A tyrosine on one of the target's helices, with glutamates for neighbours, is the landmark of this site. The target is the pentacotripeptide-repeat region of a PRORP domain-containing protein from Rozella allomycis, and the binder is a helical miniprotein of 75 residues. Every structure and verdict here is a computed prediction, untested at the bench.

Here is the target: MMHKSIAIEEDIQTSLIRLNALSFLGQSDEIMKIISSTWSIYVKSLSYDKSKPVSSIIHAMNDIMELQKTRYPHENIDAAISSCIDGMGFKKAGYELEEMWMKLKKSYVLNENAYNSAIEAFCRLKKQGRVIDLLVEMKKNKINLNDKTIYSFSVFLKDAHPNVYKEALDKIKE

And here is the starting binder: MSRKELVEEMIQKIKAKLKVLKKKNPKKYKKLKPLLKKLIKLSKKMNKSDDDDEIDKLYDKAADIENKINIIYYA

Predicted structure:
Amino acid sequence: MMHKSIAIEEDIQTSLIRLNALSFLGQSDEIMKIISSTWSIYVKSLSYDKSKPVSSIIHAMNDIMELQKTRYPHENIDAAISSCIDGMGFKKAGYELEEMWMKLKKSYVLNENAYNSAIEAFCRLKKQGRVIDLLVEMKKNKINLNDKTIYSFSVFLKDAHPNVYKEALDKIKE
Amino acid sequence: MSRKELVEEMIQKIKAKLKVLKKKNPKKYKKLKPLLKKLIKLSKKMNKSDDDDEIDKLYDKAADIENKINIIYYA
Repeated sequence: MMHKSIAIEEDIQTSLIRLNALSFLGQSDEIMKIISSTWSIYVKSLSYDKSKPVSSIIHAMNDIMELQKTRYPHENIDAAISSCIDGMGFKKAGYELEEMWMKLKKSYVLNENAYNSAIEAFCRLKKQGRVIDLLVEMKKNKINLNDKTIYSFSVFLKDAHPNVYKEALDKIKE
Repeated sequence: MSRKELVEEMIQKIKAKLKVLKKKNPKKYKKLKPLLKKLIKLSKKMNKSDDDDEIDKLYDKAADIENKINIIYYA
């Protein structure tokens, strides 16, 4: 994980110029492809940049949600959502993660990648009990619990919190 | 949603968990009841406060208690 954020930011600015040109030319399919990649990369760059506060991720995600709702309503932002959640975990932003999680659930149907990112983020925050809540929620919403889900909580729980780890495995089997 | 509102939501979720637990696992219920009372006390103190720094600190304490409750509840 290296700070290539200057190069990523230049790529994003170039992509925004391309988006304006493509919008003028009516190239909606190509715009959708660029938008999804650009949003995810931008949020990821903020997440890995140690000089950027969690508020920069929040502002970016709020802007992306507004753009998606008002201008690109059919565009998929799942990768940006996962990058946002990852970044809040990296920056240890517990309150901000809970607030954003609830906001995202009101507006979007969250997928397995978002839940796996949340599991890892709450583990980094030392909120191991929230991992069980998330697994229960995934089961209720019929979201696929896969090997990535198991890996995500195993790395943090298996040795350090073995009782929580066993409960998490039990929730997967139920 | 504010820090005050998040703690109120924590309390409501935990109350629902404990209502079921009272009959199914009285030992857990007995362990968890004092933690819920402490969380409610923190919520009341947050609601009376006008100091944003105090509210932030009380929220952090409430989040720590919520995590302890969840670990015991799911253990």

That tyrosine is the target's Y95, and the binder meets it with M1, R3, L6 and Y59. Farther along, the binder's third helix runs past the target's K126 to D133. Mutations always refer to the binder, and each step is compared with the best design so far, the current lead.

Here's the takeaway for S2G+D56A: predicted binding improves. Serine 2, in the opening loop, only grazes the target's Y95, and glycine grazes Y95 and E99. Position 56, in helix 3, makes no lasting contact either way, and the binder's M1 loses a backbone hydrogen bond to Y95. These contacts don't explain the gain, and neither mutation can be credited alone. Both carry forward.

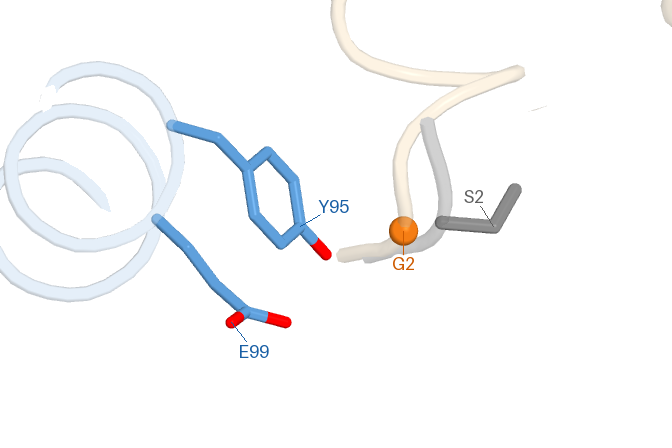
S2G beside the target's Y95 and E99, with the old side chain gray, the new one orange and target residues blue. The close-ups each come from a single predicted structure, whose polar contacts are dashed; a bond that most other predictions lack is treated as absent in the text.

Once R3E is in the sequence, affinity is expected to be lower. Both arginine and glutamate, here in helix 1, lie against the target's Y95. But the charge reverses near the target's E96 and E99, which probably makes an acid unwelcome. We keep arginine.

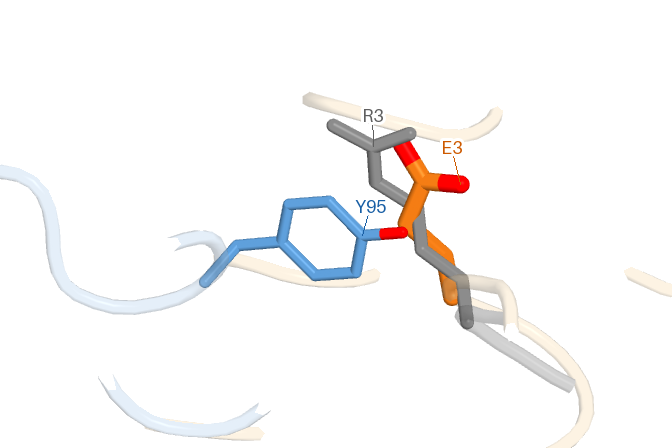
R3E beside the target's Y95.

Now Y74K, which is probably far looser than the current lead. The tyrosine, late in helix 3, rests on the target's I132 and E167 and hydrogen-bonds to D133. With lysine, the complex cannot be placed reliably. A positive charge near those acids seems a poor substitute for a broad ring with a hydroxyl, so tyrosine stays.

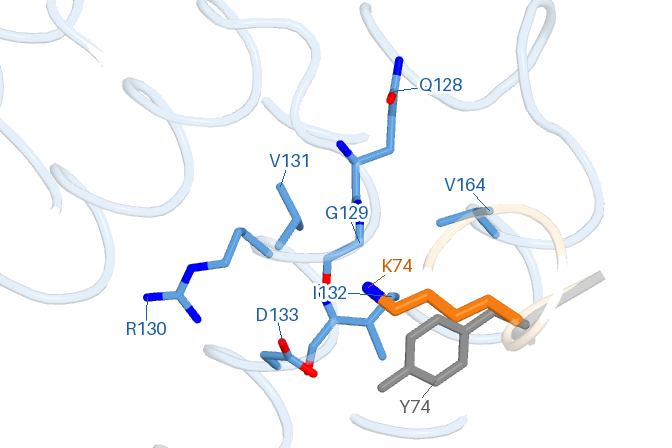
Y74K laid onto the earlier design's pose, near the target's Q128 to D133 and V164.

Binding-wise, the L32A variant is predicted to be improved. Neither side chain at this helix 2 position holds a contact with the target. Elsewhere, the binder's K13 no longer sits close to the target's R130, so relief of repulsion may contribute indirectly. L32A joins the lead.

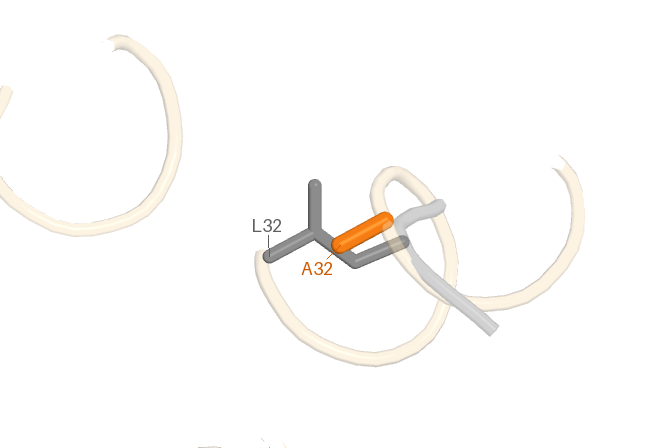
L32A, with no target residue near enough to draw.

The takeaway for R3V is that modelled binding deteriorates sharply. Arginine's contact with the target's Y95 gives way to a complex with no dependable arrangement. Valine is short and branched, and glutamate at least kept that contact, so reach may matter here as well as charge. The lead is unchanged.

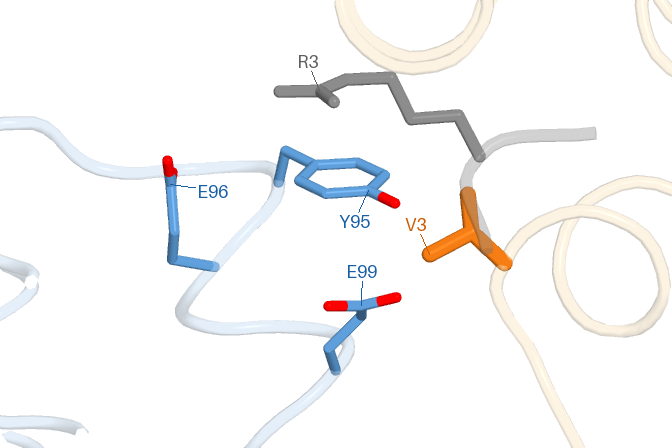
R3V near the target's Y95, E96 and E99.

With A75P in place, computed affinity is lower. The terminal alanine just brushes the target's N163, and proline adds only glancing contact with V164 and E167. Meanwhile the binder's K13 is back near the like-charged R130, a possible reason for the decline. Alanine stays.

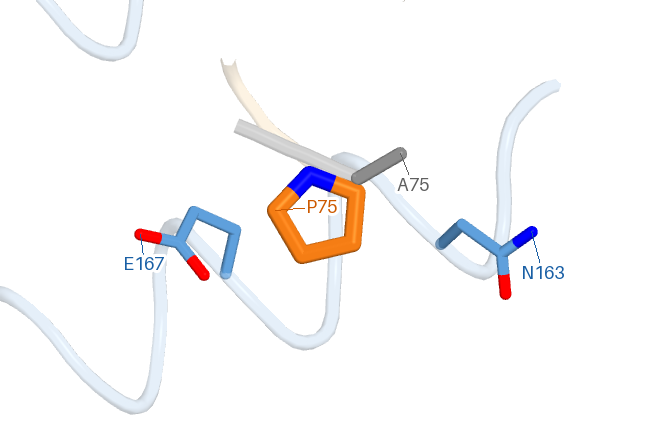
A75P beside the target's N163 and E167.

Flagging R3M+L6N: probably much looser than the current lead. Both original helix 1 residues press on the target's Y95, and the variant has no trustworthy binding geometry. One mutation removes a charge and the other puts a polar amide into a greasy contact. We can't apportion the loss, and we keep neither.

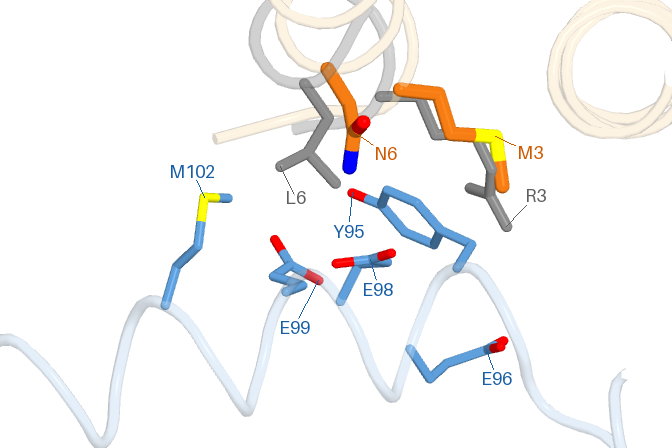
R3M+L6N near the target's Y95, E96, E98, E99 and M102.

For binding, the K17R+E66K variant is predicted to be severely impaired. In the lead, K17 of helix 1 forms a salt bridge with the target's D133, while E66 of helix 3 sits near the like-charged E98 and D133. Reversing that charge looks helpful on paper, yet no convincing complex emerges. Lysine 66 might be repelled by the target's K127 and R130, though K17R could also be responsible. Both are dropped.

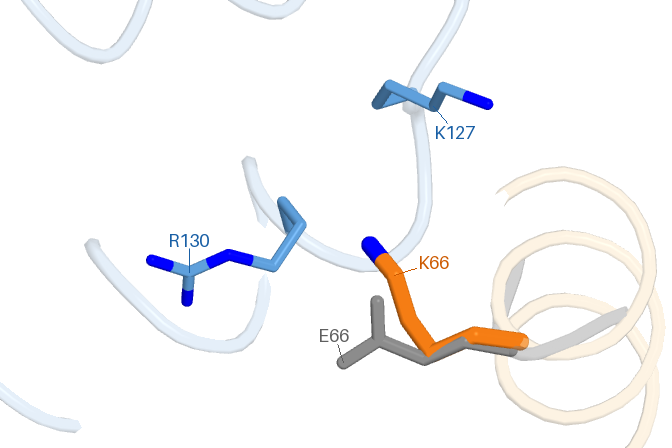
E66K laid onto the earlier design's pose, near the target's K127 and R130.

Here's what to take from N67G: predicted binding deteriorates badly. This helix 3 asparagine hydrogen-bonds to the target's backbone at K126, Q128 and G129, bonds to the Q128 side chain, and leans on K127. With glycine, the docking becomes uncertain. Losing the amide presumably removes an anchor, and glycine may also loosen the helix. Asparagine stays.

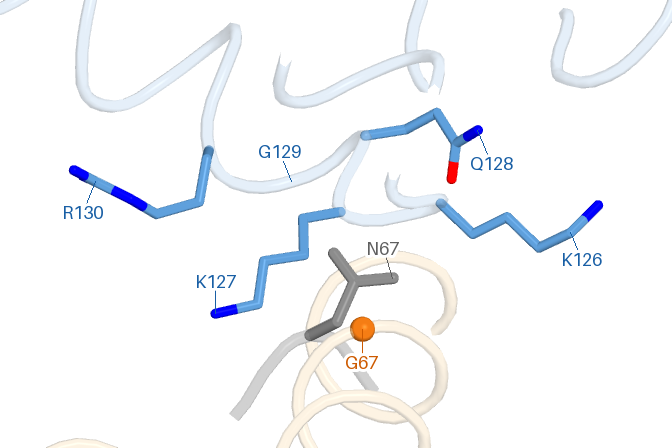
N67G facing the target's K126 to R130.

Once N70L is in, affinity should be much higher, by the model's reckoning. Asparagine, a turn further along helix 3, touches only the target's G129. Leucine spreads over G129, R130 and D133, and the binder's I71 now meets Q128. A glycine leaves the target's backbone exposed, and leucine plausibly fills the space above it. This becomes the lead.

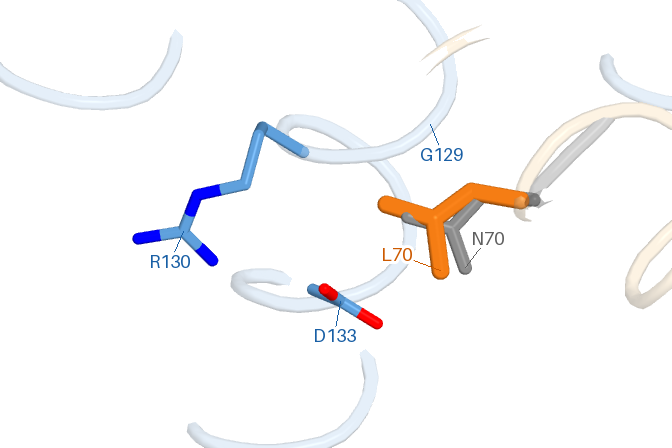
N70L against the target's G129, R130 and D133.

Next is L6V, probably tighter than the current lead. Leucine contacts the target's Y95 and E99, and valine keeps both while adding M102. The binder's R3 gains a backbone hydrogen bond to Y95, although I71 lets go of Q128. The smaller nonpolar side chain may let helix 1 settle closer. We carry it forward.

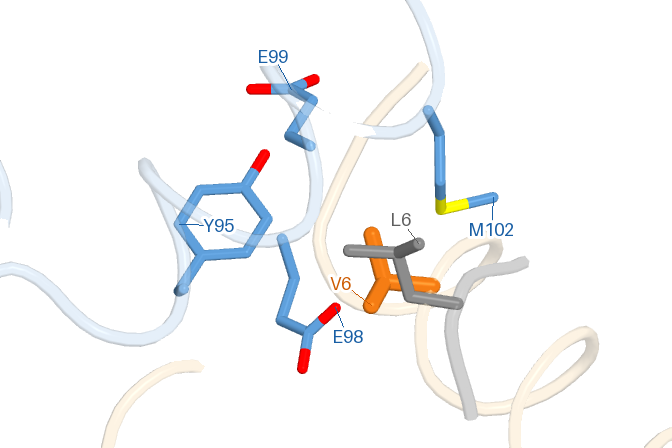
L6V among the target's Y95, E98, E99 and M102.

The L70N variant comes out impaired in predicted binding. Restoring asparagine gives up the target's R130 and D133, leaving only G129. That supports the idea that leucine's wider coverage helps, and we keep it.

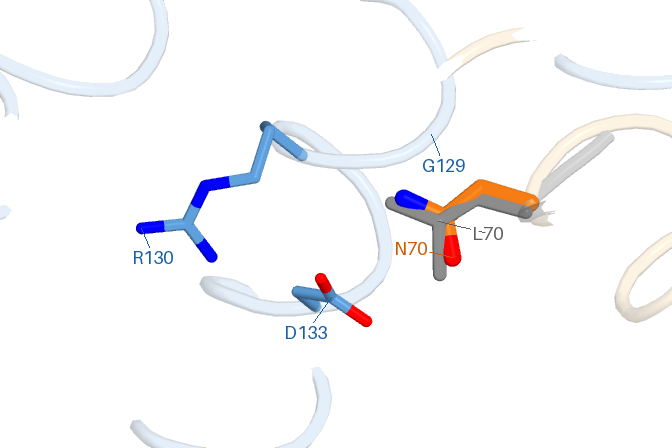
L70N near the target's G129, R130 and D133.

The takeaway for L70F is a steep fall in modelled binding. Phenylalanine touches the target's G129, R130 and D133, just as leucine does. The binder's K13 even gains a salt bridge to D133, but its Y74 comes off E167. The ring may be too bulky to fit without disturbing its neighbours. Leucine stays.

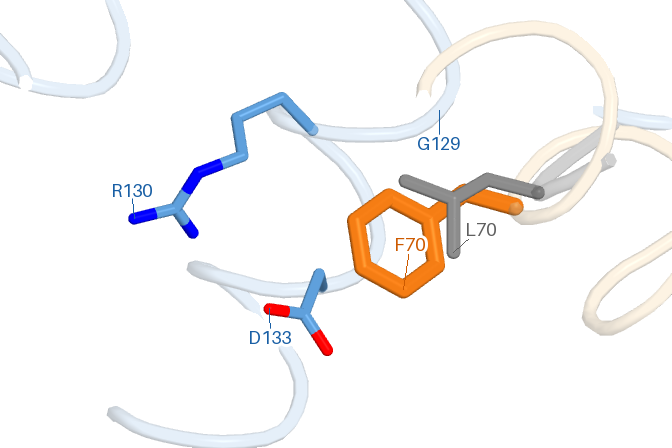
L70F against the target's G129, R130 and D133.

With K17R+L70F in the sequence, expected affinity is far lower. Arginine preserves the salt bridge to the target's D133, and the binder's K13 adds one, but phenylalanine covers only G129 and R130. The binder's Y74 again leaves E167, and its R3 loses the salt bridge it has in the lead with E96. L70F alone already does poorly, and arginine offers no rescue. Neither is kept.

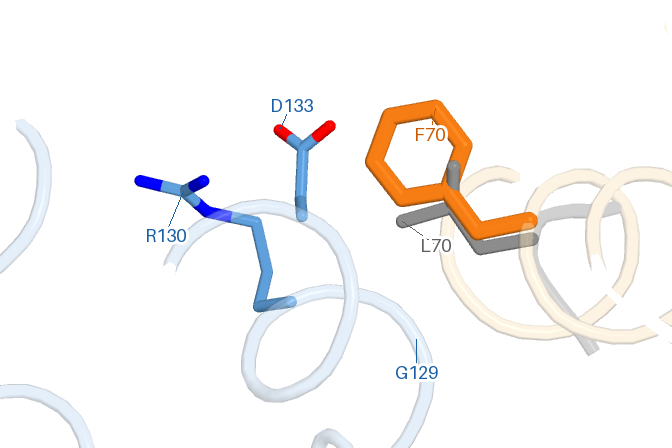
L70F from the K17R+L70F variant, near the target's G129, R130 and D133.

Flagging K17A+L70F: likely far looser than the current lead. Alanine cannot make lysine's bridge to the target's D133, the ring again replaces leucine over G129, and the complex is now unresolved. Since L70F still docks with lysine or arginine at 17, that positive charge probably helps hold the binder in place. The lead stands.

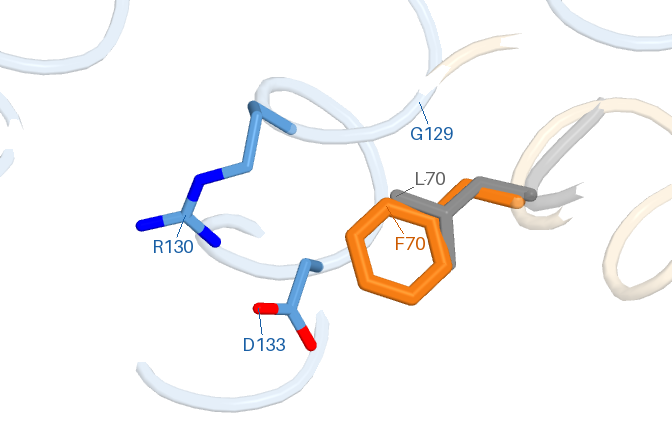
L70F from the K17A+L70F variant, near the target's G129, R130 and D133.

As for R3I+N67T, its predicted binding is heavily impaired. In the lead, R3 engages the target's Y95 and E96, while N67 rests on K127 and hydrogen-bonds to Q128 and G129. The variant yields no credible complex. Isoleucine lacks the charge and threonine lacks the amide, so either could be to blame, and both are discarded.

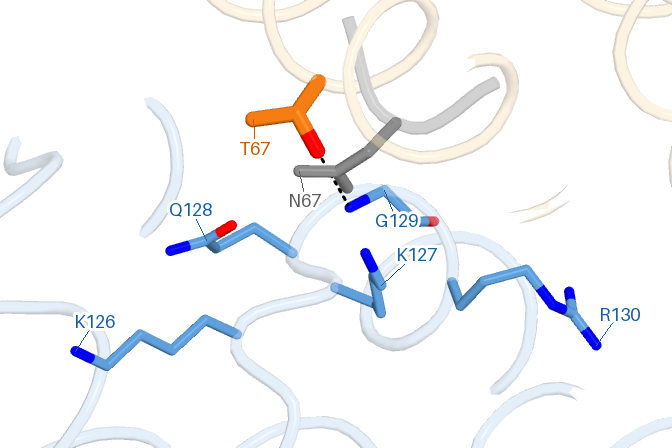
N67T from the R3I+N67T variant, facing the target's K126 to R130.

The best design overall is therefore the one reached with L6V, combining S2G+L6V+L32A+D56A+N70L. It is predicted to bind far better than the start, with a confidently modelled interface.

Its sequence is: MGRKEVVEEMIQKIKAKLKVLKKKNPKKYKKAKPLLKKLIKLSKKMNKSDDDDEIAKLYDKAADIENKILIIYYA

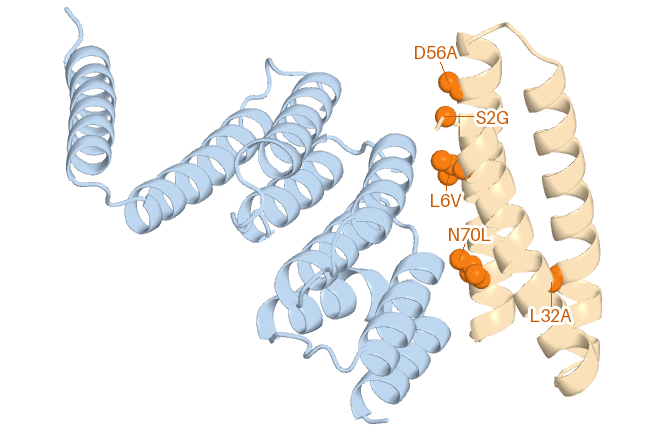
The whole final complex, with the target pale blue, the binder pale orange and side chains that differ from the start as orange spheres.

So what does this target want? Around its Y95, E96, E99 and M102, the predictions favor a long, positive arginine at binder position 3 and a compact nonpolar valine at 6, with M1, E9 and Y59 alongside. At the target's K127 to G129, they favor asparagine at 67 for backbone hydrogen bonds. Over G129, R130 and D133, they favor a medium-sized hydrophobe, leucine, at 70. They also favor tyrosine at 74, covering I132, V136 and E167 and bonding to D133, and probably a positive residue at 17 to pair with that same aspartate.

The predictions argue against glutamate or valine at 3, glycine at 67, asparagine or an aromatic ring at 70, lysine at 74 and proline at 75. They also counsel caution about fixing an apparent charge clash at 66 by eye, since the target has both acids and bases within reach there.